Substitutions in a minibinder against a Bacillaceae DUF3006 family protein

The starting design is a 71-residue, three-helix minibinder that lies mainly along a helix of its target, a DUF3006 family protein from Bacillaceae. Every structure here is a model, and every gain, loss or neutral effect is a computational estimate, not a measurement.

Target sequence, possibly a single domain: MKGFLDRIENDRHAVIIVEEINQQFVIAKNHLPSGSQIHDWFELSEKDGDIINISLDRKTTEIQKNKTENLINRVRTKNKGSKFKKRG

Starting binder sequence: QAELESRLTRRQKEELLRATEEIFLEFLQDVERELERLSEEGDEEGIREVFEEYEEYYELVREVVEEILEN

Predicted structure:
């Protein structure tokens, strides 16, 4: 299953969203794979309501990051080229 | 099939819309500031140009928002 690191609560708990099953899971921050960052994607497995395996999904993370960056950069690039900024 | 599975999540859409709104609000502040200055100078042509830039940017933002929601 694919999971998304949505946030860290109280600097101790990682909230992972699994849209495939419309659920979220909370795990200890130190159970995250090394090098994990907020908004990274993971391949994970679940048993009896608990995450039992979790690993970074670098391909999915990069694909999703590129999609979101392309959209927002269109707005940012136009704003930076605005006549107001040059006059400014 | 990975391409079909790479649609935006609800969380990603929310974050993109929030970021887009913040950038658009910054632009509105610039517009208000420039309109105030041009009004004080009596520069009617400058005011017209500001409205043209506003409309152009608003259309771009609207297109991006539609793309975010459709993904």
């Amino acid at each position: 299953m694919k999971g998304f690191l949505d946030r860290i609560e109280n600097d101790r708990h990682a909230v992972i969203i699994v849209e495939e099953i419309n659920q979220q899971f909370v795990i200890a921050k130190n159970h995250l794979p090394s090098g994990s960052q907020i908004h990274d994607w993971f391949e994970l497995s679940e048993k009896d309501g608990d995450i039992i395996n979790i690993s970074l999904d670098r391909k999915t993370t990069e694909i999703q990051k590129n999609k979101t960056e392309n959209l927002i950069n269109r707005v940012r690039t136009k704003n930076k080229g605005s006549k107001f900024k040059k006059r400014g | 099939q990975a391409e079909l599975e790479s649609r935006l999540t609800r969380r990603q859409k929310e974050e993109l819309l929030r970021a887009t709104e913040e950038i658009f609000l910054e632009f509105l502040q610039d517009v208000e500031r420039e309109l105030e200055r041009l009004s004080e100078e009596g520069d009617e042509e400058g005011i017209r140009e500001v409205f043209e830039e506003y409309e152009e940017y608003y259309e771009l933002v609207r297109e991006v928002v539609e793309e975010i929601l459709e993904n």

The binder's second and third helices supply L16, A19, I23, Y57, L60 and V64, which cover the target helix from T68 to N79. At one end, binder R11 forms a salt bridge with target D6 on a strand, and binder T9 rests against target E19 and W41. At the other, binder F27, V31 and V50 gather around target F84 in a loop. Substitutions always refer to the binder.

1. The first mutant combines I23P and E53Q. I23 contacts target I72, V75, R76 and N79, while E53 lies against target K83 and F84. The pair is expected to reduce affinity, and the starting design is retained. No reliable pose emerges, so new contacts cannot be read. Proline in mid-helix removes a backbone hydrogen bond and could distort this central patch, though E53Q may also contribute.

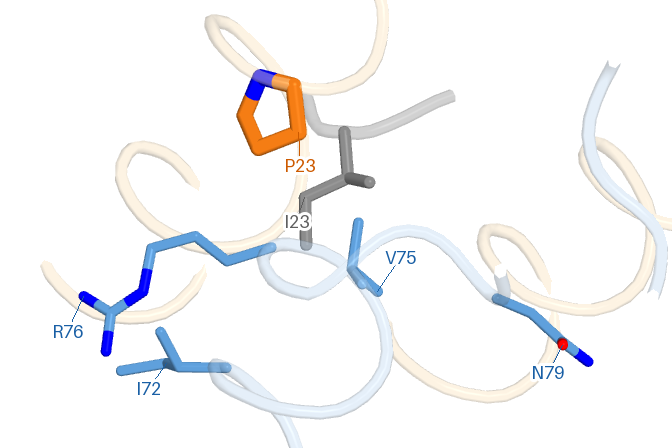
I23P with target I72, V75, R76 and N79; in the close-ups, the old side chain is gray, the new one orange and target residues blue. Here and below, any dashes link polar atoms that lie close in one sampled model; the discussion ignores those that don't recur across predictions.

2. Next come S6R and V64I. S6 shares a backbone hydrogen bond with target K67, and V64 sits against target L71, R74 and V75. This mutant is predicted to bind worse and is set aside. Its placement is uncertain. Arginine could be repelled by target K67, or isoleucine could crowd a snug site, but the two effects cannot be separated.

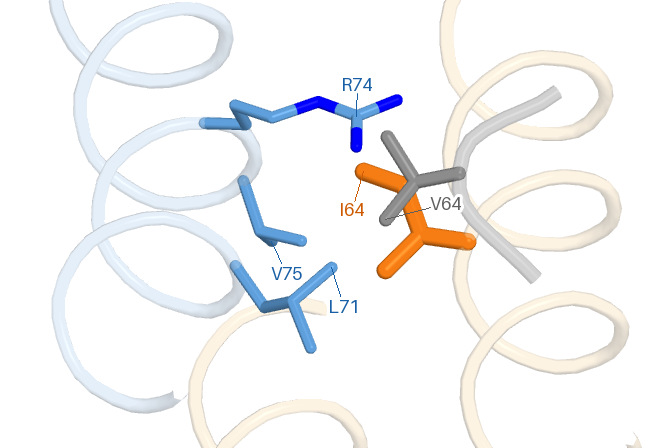
V64I with target L71, R74 and V75.

3. S6T revisits the residue bonded to target K67, and A19Q replaces a small side chain touching target I72. Together they are predicted to stabilize the complex, and both are carried forward. T6 keeps the backbone bond and adds another hydrogen bond to K67. Q19 stays against I72 while reaching target R76 with a hydrogen bond. Either neutral polar group may help by pairing with a basic target residue.

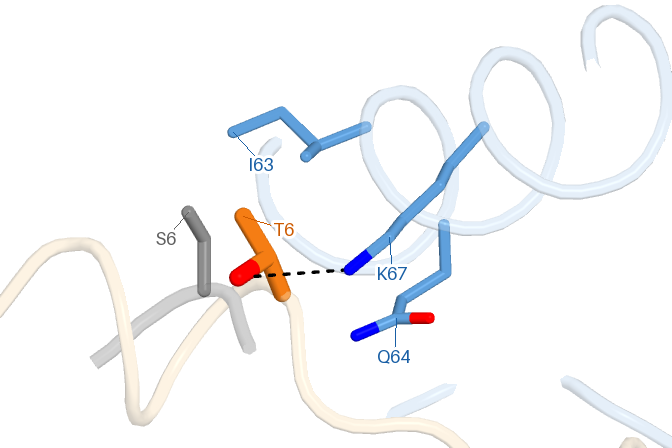
S6T with target I63, Q64 and K67.

4. L16F and Y57W alter two helical positions. L16 touches target T68. Y57 lies along target K78 and N79 and hydrogen-bonds to the backbone of target V75. Affinity is expected to fall sharply relative to the best design so far. The model cannot place the binder with confidence. Both replacements are bulkier, so one or both may keep the helices from seating closely.

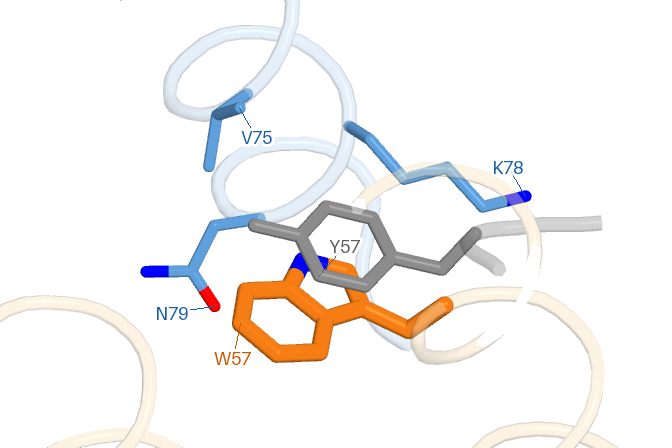
Y57W with target V75, K78 and N79.

5. R10D reverses the charge of a residue that only grazes target E19, and N71Q lengthens the terminal residue, which touches and hydrogen-bonds to target K67. The mutant is predicted to be tolerated, without displacing the best design so far. Q71 preserves both interactions, while D10 puts a negative charge near target E19. Binder L8 gains contact with target T68, and binder Y57 with target V75. Any repulsion appears mild or offset.

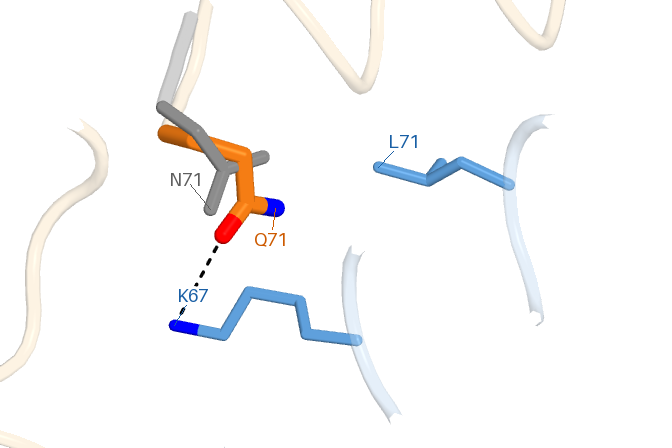
N71Q with target K67 and L71.

6. In T9N with L38M, the outgoing T9 contacts target F4, E19 and W41, and L38 just brushes target R87. Predicted affinity is essentially unchanged, and neither substitution is kept. N9 retains the same partners, M38 has no lasting one, and binder R37 is no longer close to the like-charged target R87. Another small polar residue seems able to serve at position 9.

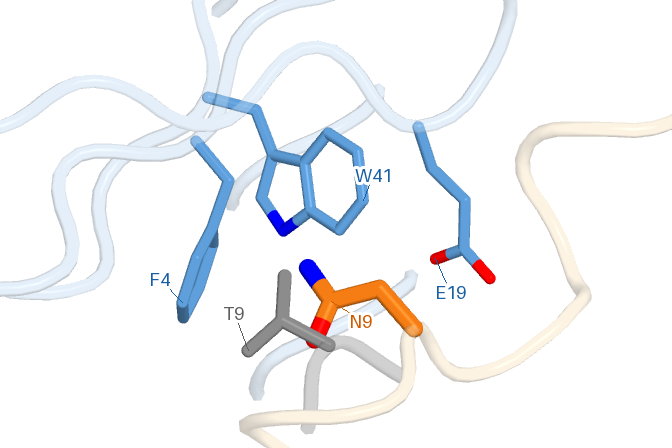
T9N with target F4, E19 and W41.

7. R7K and R11L replace two arginines. R7 has a backbone hydrogen bond with target Q64. R11 forms the salt bridge with target D6 but also lies near the target's own R7. The combination is predicted to destabilize the complex and is dropped. K7 keeps the backbone bond, whereas L11 trades the salt bridge for contact with target I17. Binder R10 gains a salt bridge to target E19, and binder E34 loses one to target R87. Leaving target D6 without its partner is a plausible cost.

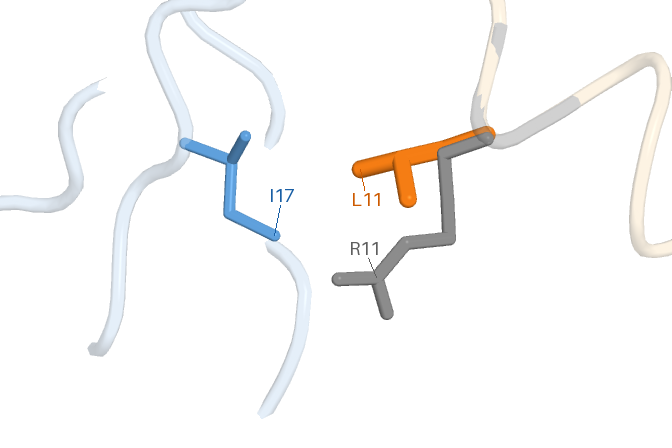
R11L with target I17, with the old binder superimposed on the new pose.

8. This mutant carries L8Y and E15I. L8 only skims target Q64, T68 and L71, and E15 has no consistent target partner. The pair is expected to enhance affinity greatly and becomes the best design so far. Y8 lies against target K67, T68 and L71, while I15 meets target F4 and H39. Binder L16 now reaches target L71, and the backbone bond of binder R7 moves from target Q64 to K67, which loses its backbone bond with binder T6. The salt bridge between binder E34 and target R87 also goes. Burying more nonpolar surface at two underused positions probably outweighs these losses, though each substitution's share is unknown.

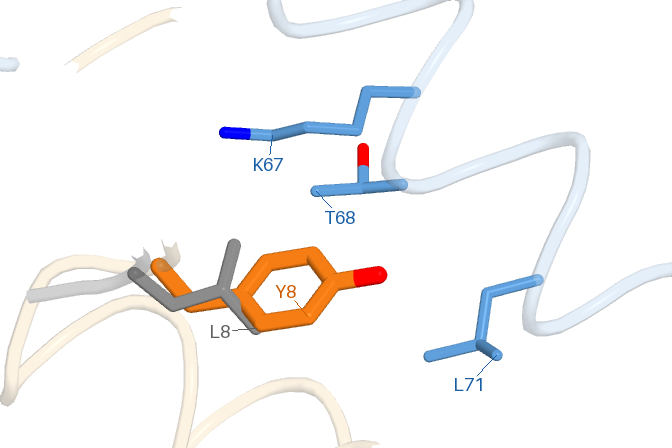
L8Y with target K67, T68 and L71, with the old binder overlaid on the new pose.

9. F27N replaces a ring resting on target F84, and Y57F removes the hydroxyl from a residue that contacts target V75, K78 and N79 and hydrogen-bonds to the V75 backbone. The mutant is predicted to be advantageous, so both substitutions are adopted. N27 gives up F84 and hydrogen-bonds to target N79. F57 loses its hydrogen bond but keeps all three neighbors. The ring at 57 seems to matter more than its hydroxyl, and the amide pairing at 27 may make up for the lost aromatic contact.

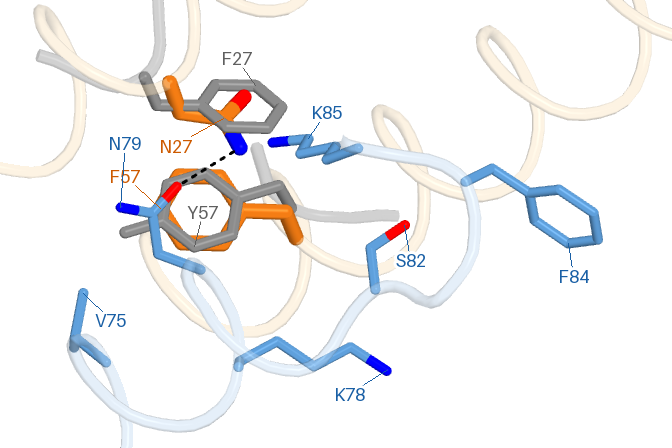
Y57F and F27N with target V75, K78, N79, S82, F84 and K85.

10. R7I and V31T follow. R7 holds a backbone hydrogen bond with target K67, while V31 by now has no persistent target contact. The prediction is for much worse binding, and the mutant is discarded. I7 retains the bond, T31 grazes target F84, and binder L4 loses contact with target Q64. These small shifts do not explain so large a drop.

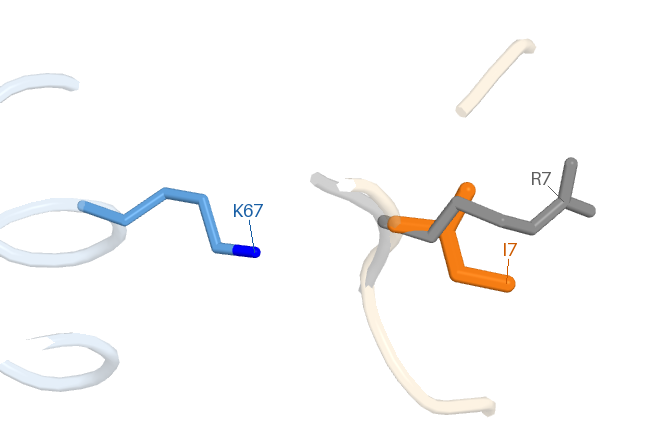
R7I with target K67.

11. D30N neutralizes a residue currently without a stable target partner, and L60V shortens one that leans on target K78. No appreciable change in affinity is expected, so the best design so far stands. N30 remains unengaged, and V60 touches target V75 as well as K78. Binder E63 gains a salt bridge with target R74, which binder V64 now also contacts. A smaller hydrophobic residue apparently suffices at position 60.

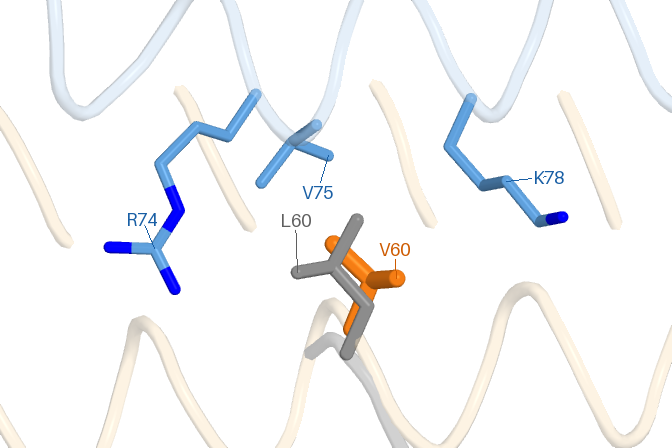
L60V with target R74, V75 and K78.

12. T20V changes a residue in marginal contact with target I72, and E66A one with no regular target contact. The effect is predicted to be neutral, and neither is carried forward. V20 settles against I72, while A66 still has no partner. Exchanging a hydroxyl for a methyl suits that nonpolar neighbor but perhaps buries too little to matter.

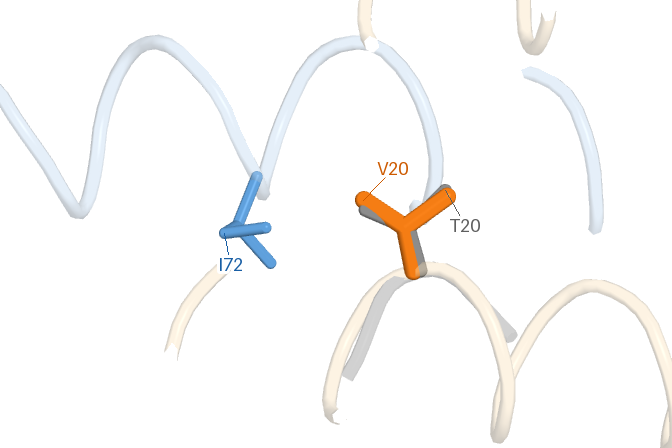
T20V with target I72.

13. L16Q is paired with D30N. L16 sits against target T68 and L71, and D30 has no lasting partner. This mutant is predicted to be severely damaging and is not kept. Q16 touches and hydrogen-bonds to T68 but loses L71, and N30 stays unengaged. Binder L4 also loses its contacts with target W41, Q64 and K67. Since D30N was tolerated alongside L60V, suspicion falls on L16Q, whose amide may be a poor replacement for hydrophobic packing.

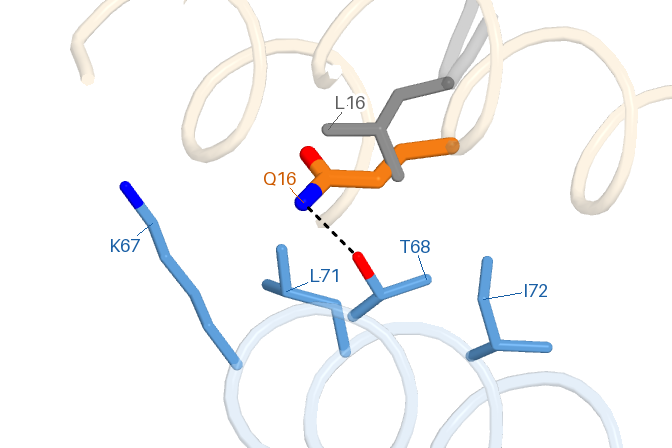
L16Q with target K67, T68, L71 and I72.

14. Q1W and E53V act at opposite ends of the interface. Q1 lightly touches target K2 and T60, and E53 contacts and hydrogen-bonds to target S82. The mutant is predicted to bind about as well as the best design so far, which is retained. W1 lies against target K2, E20 and W41 and hydrogen-bonds to E20. V53 loses the hydrogen bond but touches target S82 and F84. Extra contacts at these edges may be worth little, or gains and losses may cancel.

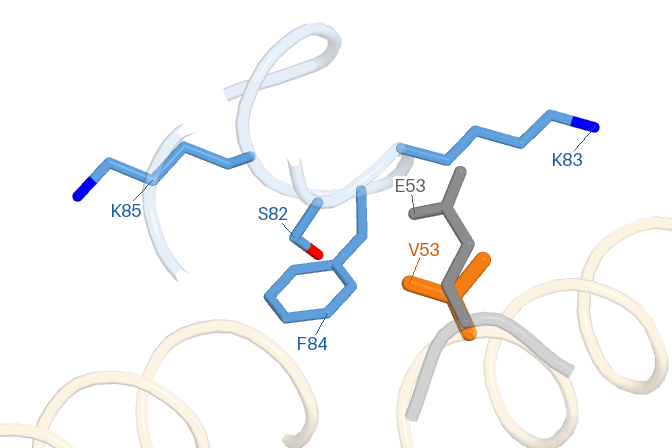
E53V with target S82, K83, F84 and K85.

15. R11P is combined with L60Q. R11 stretches across target F4, D6 and I17, with its salt bridge to D6, and L60 contacts target K78. The complex is predicted to be strongly destabilized, and the mutant is dropped. P11 keeps F4 and D6 as neighbors but loses I17 and the salt bridge, while Q60 touches target R74 and K78. Binder I15 separates from target F4, and binder R10 loses its backbone bond with target E19. As with R11L, the missing charge pair is a likely cost, although proline's rigidity or a polar residue at 60 could add to it.

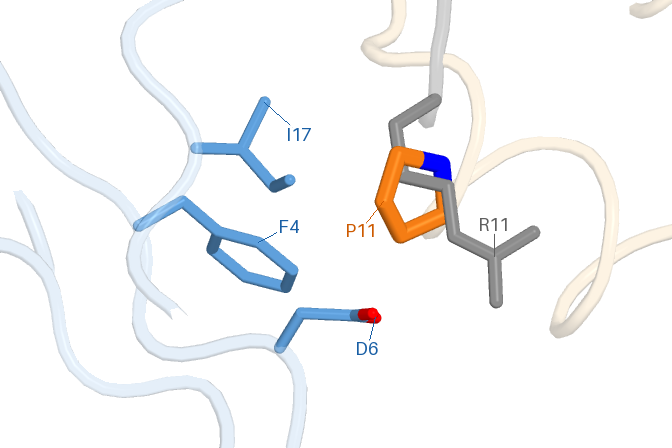
R11P with target F4, D6 and I17.

16. T9V and N27H replace two small polar residues. T9 rests on target E19 and W41, and N27 hydrogen-bonds to target N79. The pair is expected to reduce affinity substantially and is not adopted. No dependable pose is available. Threonine and asparagine can both cap the start of a helix, which valine at 9 cannot, and histidine may pair less well with target N79. Neither explanation is tested alone.

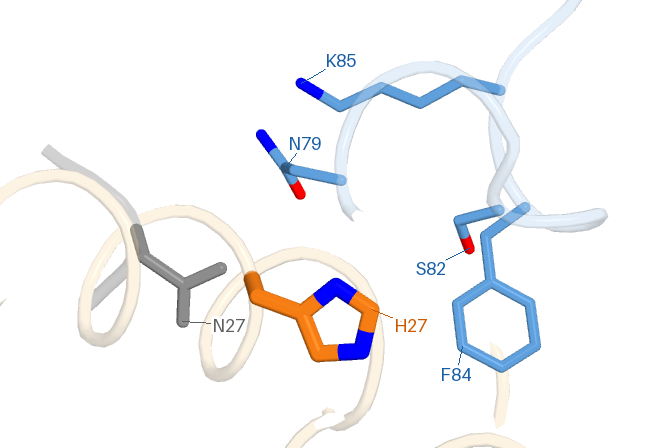
N27H with target N79, S82, F84 and K85.

The best design overall is mutant 9, carrying S6T, L8Y, E15I, A19Q, F27N and Y57F. It is predicted to bind far better than the start, and its interface is modelled with confidence.

Final binder sequence: QAELETRYTRRQKEILLRQTEEIFLENLQDVERELERLSEEGDEEGIREVFEEYEEFYELVREVVEEILEN

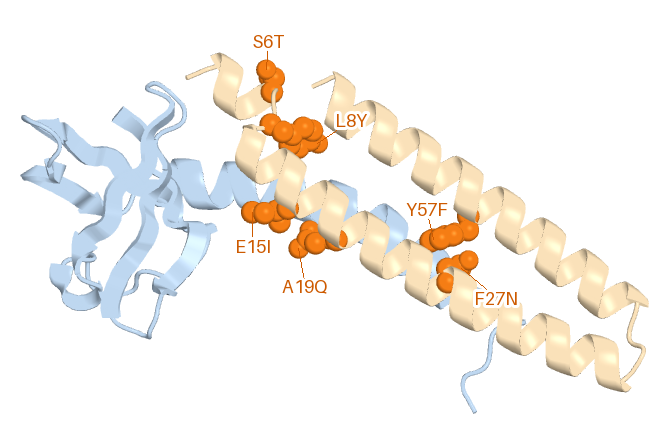
The final complex, with the target pale blue, the binder pale orange and side chains that differ from the start as orange spheres.

Because substitutions came in pairs, preferences at single positions remain inferences. Along the target helix from K67 to N79, the predictions favor a largely hydrophobic binder face: an aromatic ring at 8, leucine at 16, isoleucine at 23, phenylalanine at 57, leucine or valine at 60, and valine at 64. On the target's strands, they favor a hydrophobic residue at binder position 15 against F4 and H39, and arginine at 11 to pair with D6.

The favored polar residues are threonine or asparagine at 9, glutamine at 19 beside target I72, and asparagine at 27 facing target N79. Binder E56 and E67 complement target K78 and R74, while binder L4 and R7 hold the Q64–K67 stretch of the target through backbone hydrogen bonds. The predictions argue against proline in the contacting helices, extra bulk at 16 or 57, a polar residue at 16, and replacing the arginine at 7 or 11.